Biochemist: The target is the potassium transporter TrkA from Deinococcus, possibly just one domain of it.

Target sequence: MVEVIESTLPGVGRKYIMKLRSGGSVTVISKPDGTREMYHFKGKDDIPCDTVQFNPEEAQQFATLLGANFSKPALKEEIELVLGKLQLEWITLSEGVSCVGHTLGELNLRALTGASVIAIMRGDEAIPNPQVSEVLQLGDTLVLIGNDLQIKKASVLLM

Starting minibinder: NDFYEDLEKGIVAFYKKVSGSKDPAFEAQAEYLLKELKDGGDPEVILKRFLKLLKKYMKKKKKQ

Modelled complex:
């Protein structure tokens, strides 16, 4: 929960302080003429590292920009609808695993388990949307999508 | 079609895995990628960005 501390500064306006999870704080002073002053403090410093002044229109636009992408209920609801039982997991192919040296197509993972391979992570590289002809190598990490059962079935085939 | 659907599902599942956790930056970046995909962004570019994000997450989980 984010807490905002509010106080009145006689002759100046109202002061709002918000502590940041990353450390430091942001102070906003709302003046009677509608202008805003914003101060960023690092850590527990008493001197701001940055200051910005907004006229009333700029303050309204800035508040809209800060809130717009976080507060899209339709996207959040769609994510919650899809999140039901779907999981993302990854499995690294180790020594002795029978699928090493065979193609992704020969593995036939989707047909046998229902899980999908969306990428292969190989060293510092990634193979997005791998073709069925891709040969599985020792140390490859297969990125899987599926429900709990599908992932468990896939792990039996990959470990 | 299967590629686009699998990518969308992958980003959504990653969002679920990191949502409400100690890693709010991963949550925000996953949400951004999903928005770009739904807004008609290039799926190949988005997948590459998603895999970079996933690699960072996997490295952090190894150190923990």

Structural biologist: All the structures and outcomes here are computed predictions, with no measurements behind them.

Biochemist: The first candidate mutates the binder's first helix: F to H at position 3 and A to E at position 13. F3 rests on target N129, and A13 on target Q87 and L88. Would binding suffer?

Structural biologist: Yes, it is predicted to suffer, and no reliable complex emerges. A charge beside the target's leucine may be costly, though either mutation could be responsible. The starting design remains the reference.

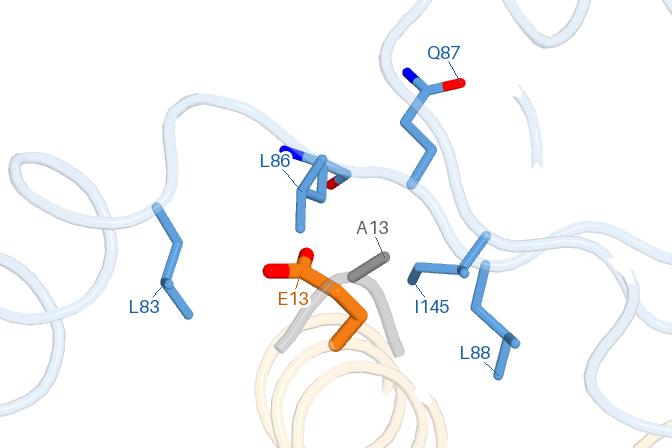
A to E at position 13 near target Q87 and L88, with old side chains gray, new ones orange and target residues blue. Throughout, dashed lines are the polar contacts of just the one model drawn; the discussion ignores those that don't recur across predictions.

Biochemist: Take K to R at position 9, F to Y at position 14 and K to F at position 17. On the target, K9 touches L86 and I145, F14 touches L88, and K17 forms a salt bridge with E89. Does this retain, exceed or fall short of the reference's binding?

Structural biologist: It is predicted to fall short, with its placement uncertain. Phenylalanine cannot keep the salt bridge, and tyrosine brings a hydroxyl toward a greasy surface. Both are plausible costs.

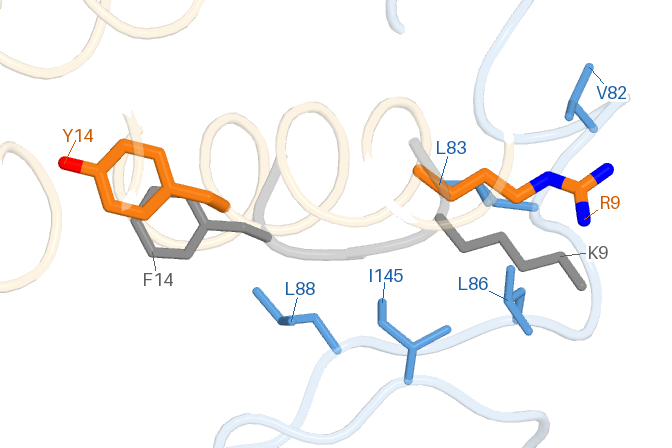
K to R at position 9 and F to Y at position 14, near target L86, L88 and I145.

Biochemist: Consider D to N at position 6 and K to A at position 55. D6 pairs with target R110 and touches I118. K55, in the third helix, lies on target M121, hydrogen-bonds to the G123 backbone and pairs with D124. Harmful or helpful?

Structural biologist: Roughly neutral in the prediction, so the reference stays. N6 keeps target I118, while A55 only grazes M121. Both salt bridges vanish, suggesting that neither is essential.

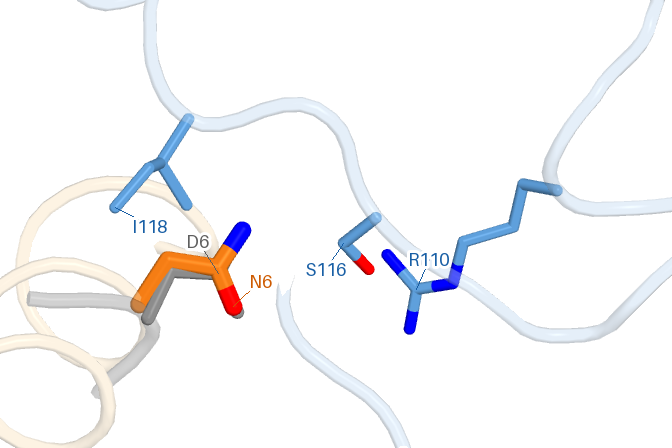
D to N at position 6, near target R110, S116 and I118.

Biochemist: Binder V12 sits against target I79 and L83, and binder L51 against target A119 and A126. Do V to T at position 12 and L to Y at position 51 loosen the hold?

Structural biologist: Yes, the predicted hold is reduced, and the binder finds no convincing position. Both mutations put hydroxyls into nonpolar contacts, and tyrosine may also be too large.

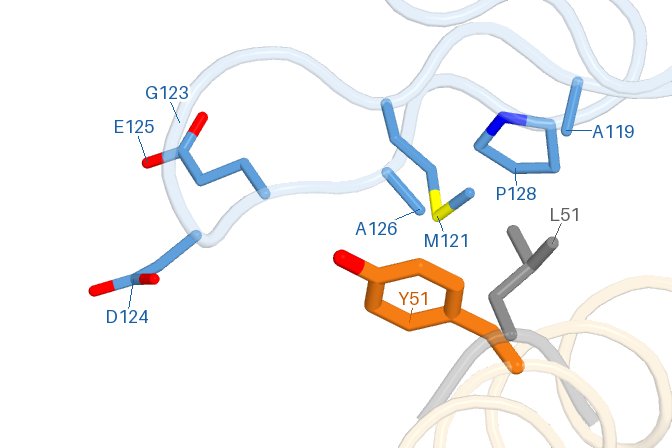
L to Y at position 51, near target A119, M121 and A126.

Biochemist: Assume A to L at position 13 and Y to R at position 32. A13 touches target Q87 and L88; Y32 has no lasting contact. Is binding predicted to drop?

Structural biologist: No, it is predicted to rise, and this becomes the reference. L13 adds target L83, L86 and I145, although binder K9 leaves target L86 and binder L54 leaves target L88. R32 stays off the interface, so leucine filling a hydrophobic hollow is the likelier cause, but it is not isolated.

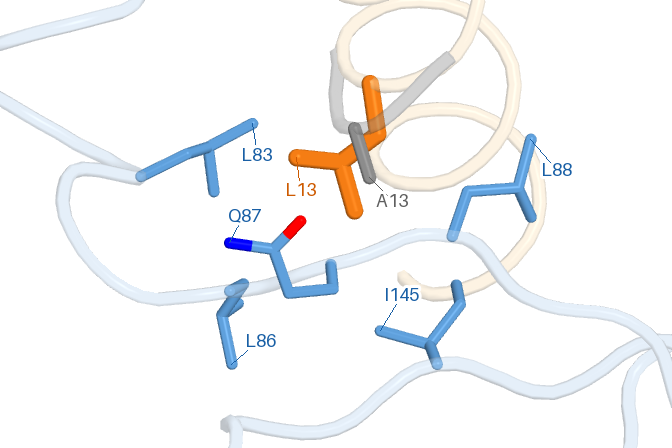
A to L at position 13, among target L83, L86, L88 and I145.

Biochemist: With L13 in that hollow and binder L47 on target P128, would binding suffer from L to F at position 13 and L to E at position 47?

Structural biologist: Yes, the predicted loss is large, with no dependable arrangement. The ring may crowd the hollow, and glutamate is a poor partner for proline's nonpolar face.

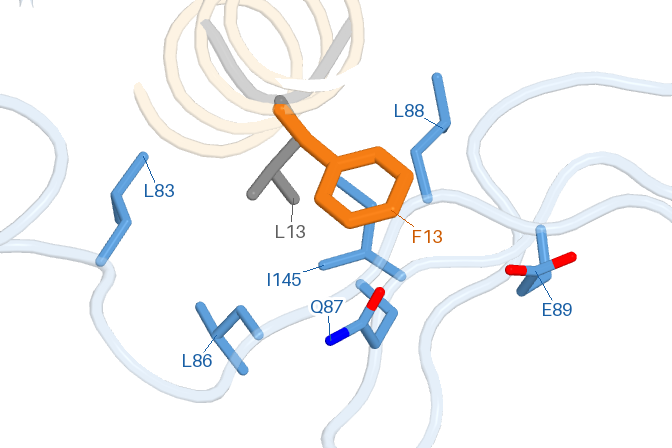
L to F at position 13, laid onto the earlier design's pose, near target L83, L86 and L88.

Biochemist: Now L to I at position 13, Y to W at position 15 and M to F at position 58. Besides L13's hollow, this involves target L75 and I79 under Y15, and target W90 and M121 under M58. How does it compare with the reference?

Structural biologist: Predicted binding falls short, and the docking is unresolved. All three remain hydrophobic, so shape may be the problem; isoleucine, for instance, branches closer to the backbone than leucine.

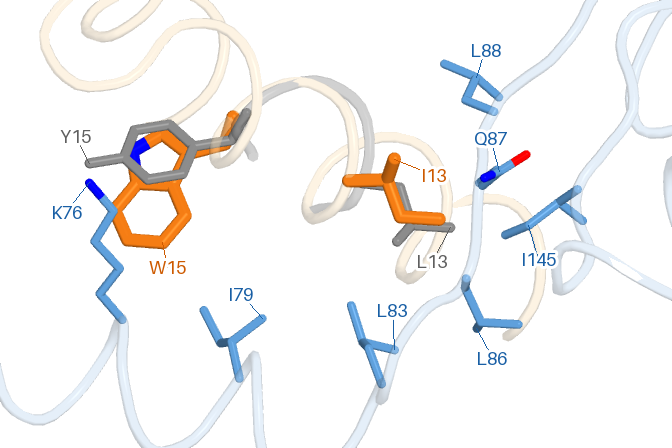
L to I at position 13 and Y to W at position 15, near target I79, L83 and L88.

Biochemist: What about K to R at position 9 with L to F at position 13? K9 now just brushes target L83 and I145, which L13 also contacts. Helpful or harmful?

Structural biologist: Very harmful, by the prediction, leaving no trustworthy complex. Phenylalanine at 13 again accompanies a large loss, though arginine may contribute.

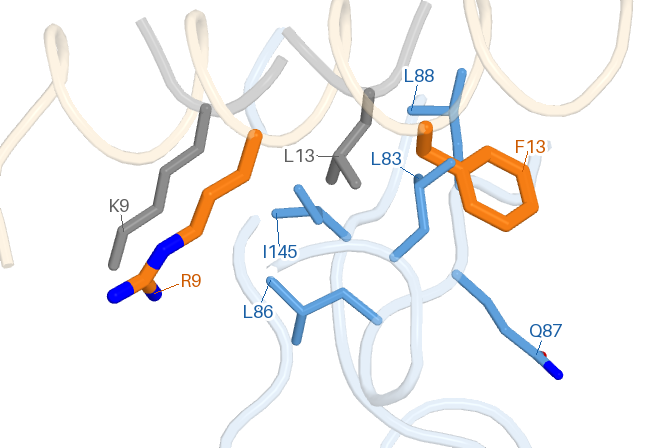
L to F at position 13 and K to R at position 9, near target L83, L86 and I145.

Biochemist: Pair L to F at position 13, in the same hollow, with K to R at position 17, where lysine bridges to target E89 and leans on W90. Is the hold reduced?

Structural biologist: Yes, sharply in the model, with no clear binding mode. Arginine preserves the charge, so suspicion falls on F13, which fares badly with each different partner mutation.

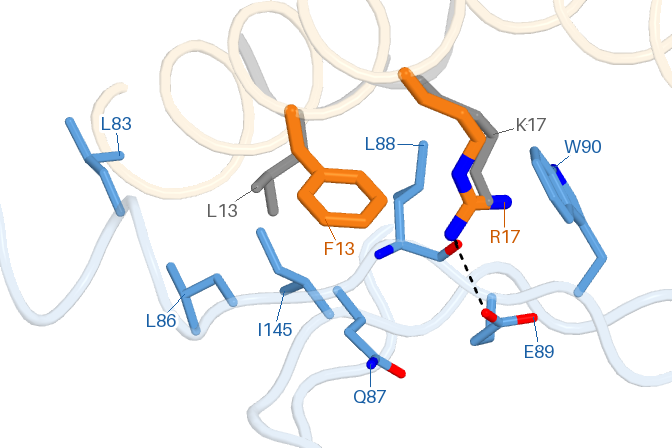
L to F at position 13 and K to R at position 17, near target L88, E89 and W90.

Biochemist: Suppose D to V at position 6, K to R at position 55 and Y to R at position 57. On the target, D6 meets R110 and I118, K55 meets M121, G123 and D124, and Y57 lies on W90. Does predicted binding drop?

Structural biologist: Yes, it drops, and the placement is doubtful. Positions 6 and 55 tolerate other substitutions, so losing the aromatic ring against target W90 is a reasonable suspect.

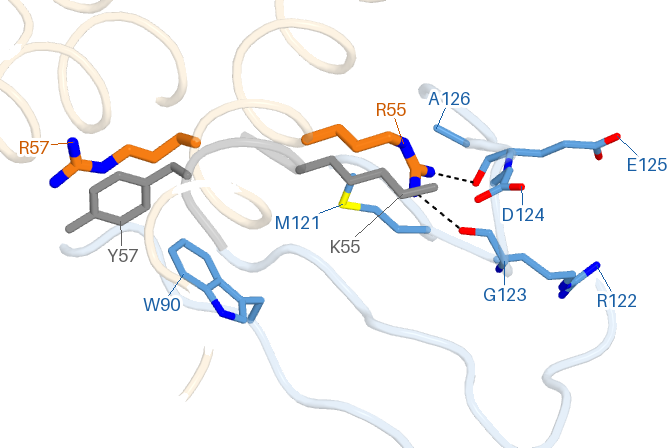
K to R at position 55 and Y to R at position 57, near target W90, M121 and D124.

Biochemist: Binder F14 touches target L88, and binder M58 touches target W90 and M121. Would F to Y at position 14 and M to W at position 58 hurt binding?

Structural biologist: Yes, severely, the prediction says, without settling on a complex. Both rings tried at 58 appear in weaker candidates, so methionine's flexibility may matter, but the added hydroxyl at 14 could also explain it.

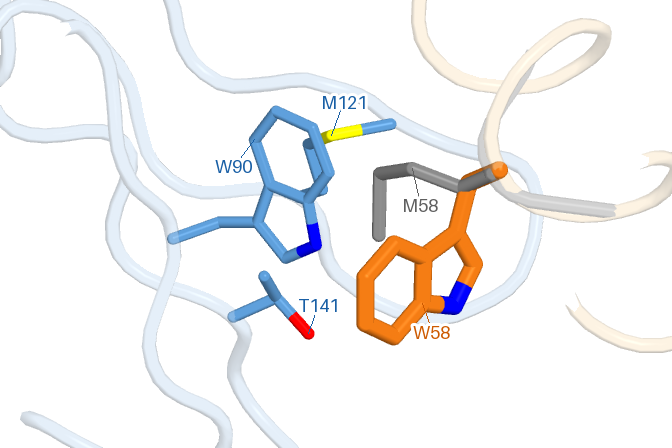
M to W at position 58, laid onto the earlier design's pose, near target W90, M121 and T141.

Biochemist: Next come V to A at position 12 and A to Y at position 25. V12 contacts target I79 and L83, while A25 has no stable partner. Does this match, exceed or fall short of the reference?

Structural biologist: It exceeds it in predicted binding and becomes the reference. A12 keeps only target I79, and Y25 makes no lasting contact. Binder K16, A28 and E31 gain target E80, L65 and K72 respectively, while binder K55 slips off target M121. Perhaps the smaller side chain lets the helices resettle, but the contacts don't establish the cause.

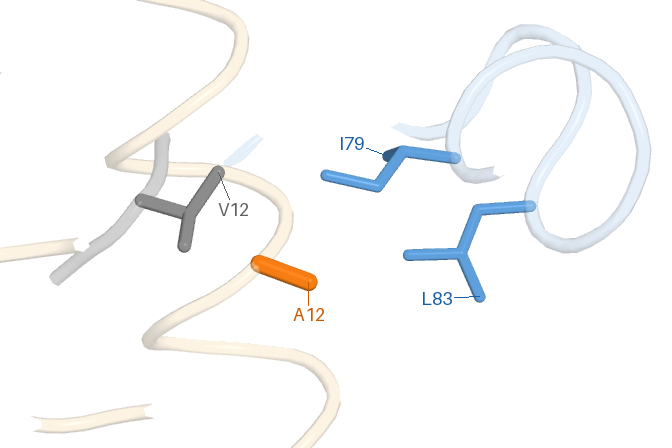
V to A at position 12, beside target I79 and L83.

Biochemist: Is F to Y at position 14 with L to N at position 51 harmful or helpful? F14 rests on target L88, and L51 on target A119, M121 and A126.

Structural biologist: It is predicted to be very harmful, with no credible docking. Both mutations add polarity to hydrophobic contacts, where shedding water probably goes unrewarded.

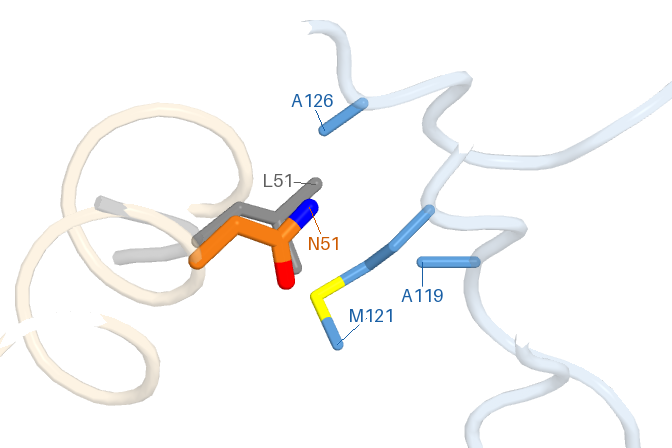
L to N at position 51, near target A119, M121 and A126.

Biochemist: Take K to S at position 17, P to A at position 24 and F to W at position 50. K17 engages target E89 and W90, P24 grazes target L65, A68 and N69, and F50 skims target L88. Does the hold weaken?

Structural biologist: Yes, the modelled hold is much weaker, and the geometry uncertain. Serine cannot form the salt bridge, and tryptophan might disturb the binder's own packing; these effects can't be separated.

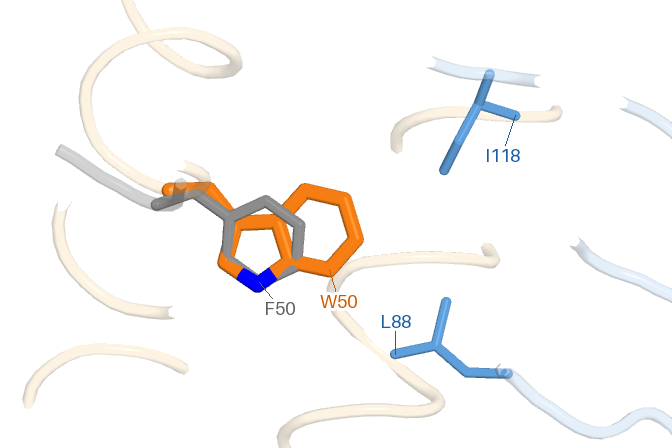
F to W at position 50, near target L88 and I118.

Biochemist: Assume Y to L at position 15 and Y to N at position 57. Y15 covers target L75 and I79, and Y57 covers target W90. Is a drop expected?

Structural biologist: Yes, a steep one is predicted, with no well-defined complex. Each end of the interface loses a ring, and probably the broad, flat contact it provides.

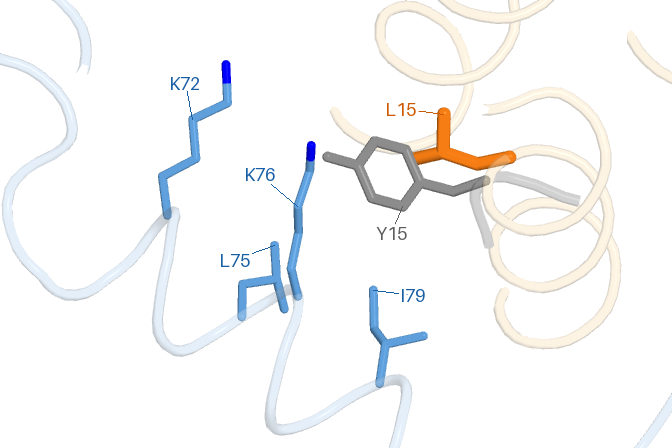
Y to L at position 15, near target L75, K76 and I79.

Biochemist: Now L to F at position 47, K to R at position 59 and K to Y at position 60. L47 touches target P128; neither lysine has a consistent contact. Would binding suffer?

Structural biologist: No, predicted binding improves greatly, making this the reference. F47 spans target I118 and P128. Binder L51 also reaches target P128, binder K55 regains target M121, and binder K17 hydrogen-bonds to the target's L88 backbone. R59 and Y60 make no lasting contacts, so the larger hydrophobic face at 47 is the probable, though unisolated, cause.

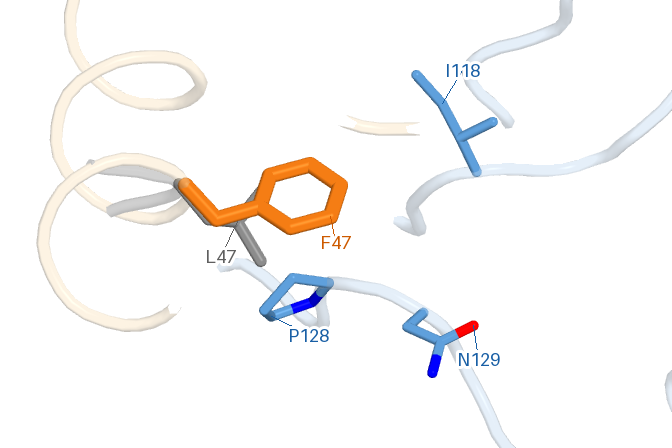
L to F at position 47, with the old binder laid onto the new pose, near target I118 and P128.

Biochemist: Consider D to Y at position 6, L to W at position 13 and K to L at position 16. On the target, D6 touches I118, L13 fills its hollow, and K16 lies along I79 and E80, hydrogen-bonding to the G84 and L86 backbone. Is the reference's binding retained?

Structural biologist: No, it falls far short in the prediction, although Y6 gains hydrogen bonds to target R110 and S116. W13 gives up target L86 and I145 for L88 and W90. L16 still packs but loses both backbone bonds. Some packing is gained elsewhere, yet binder A12 and F14 lose their contacts and K17 its backbone bond. The added bulk may displace the first helix.

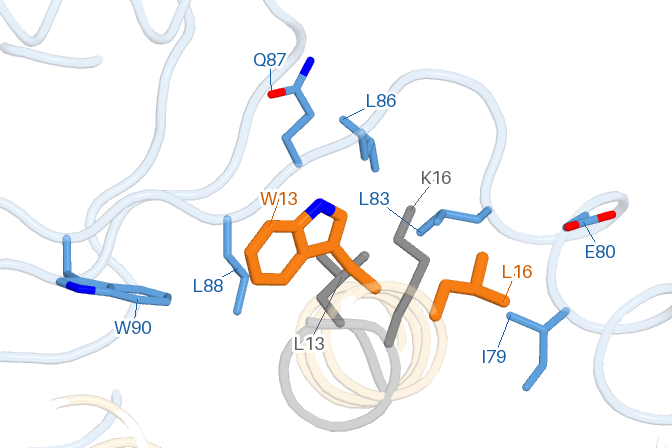
L to W at position 13 and K to L at position 16, near target I79, L83, L86 and W90.

Biochemist: What of P to I at position 24, K to M at position 55 and K to R at position 56? Only K55 has steady contacts, with target M121, G123 and D124. Helpful or harmful?

Structural biologist: Neither, according to the prediction, and the reference stands. M55 lies against target M121, D124 and E125, while I24 and R56 merely brush target R36 and V4 respectively. Binder L54 gains packing and binder R59 takes over the salt bridge to target D124, which may compensate.

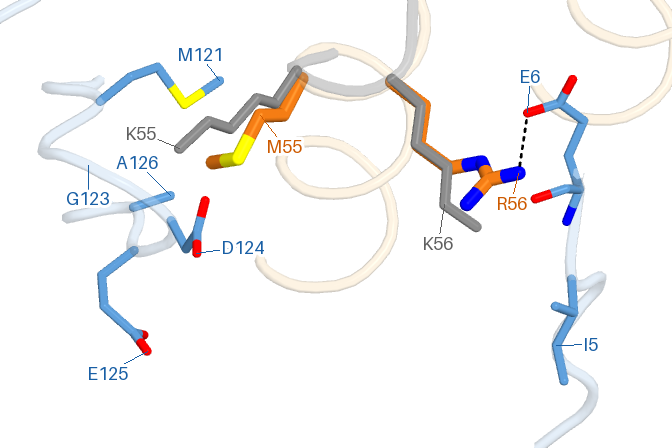
K to M at position 55 and K to R at position 56, near target E6, M121 and D124.

Biochemist: Which design is best overall?

Structural biologist: The current reference, carrying A12, L13, Y25, R32, F47, R59 and Y60. Its interface is confidently modelled, and its predicted binding is far better than the start's.

Its sequence is: NDFYEDLEKGIALFYKKVSGSKDPYFEAQAERLLKELKDGGDPEVIFKRFLKLLKKYMRYKKKQ

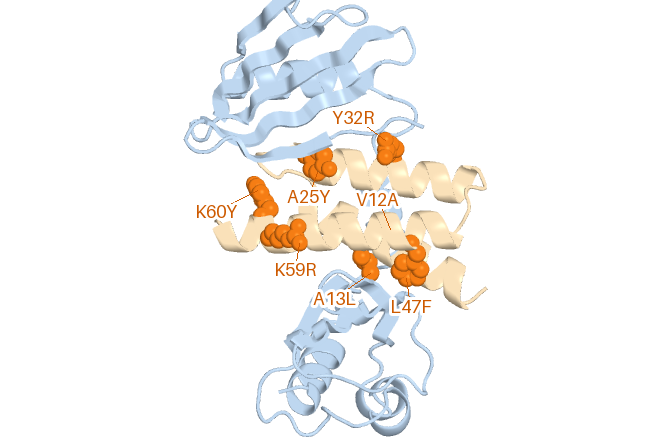
The whole final complex, with the target pale blue, the binder pale orange and side chains that differ from the start as orange spheres.

Biochemist: So what does this target want from a binder?

Structural biologist: The predictions favor well-fitted hydrophobic side chains on the first and third helices, though the mutations always come in groups. They favor leucine at 13 among target L83, L86 and I145, a small alanine at 12 and tyrosine at 15 against target I79, and phenylalanine at 14 on target L88. The third helix does best with phenylalanine at 47 over target I118 and P128, leucine at 51 on target A119 and A126, and L54, Y57 and M58 around target W90. Lysines at 16 and 17 supply hydrogen bonds to the target's backbone and a salt bridge to its E89, whereas the charges at 6 and 55 look dispensable.

They argue against aromatic bulk at 13 or 58, added polarity or charge at 12, 13, 14, 47 or 51, and giving up the tyrosines at 15 and 57.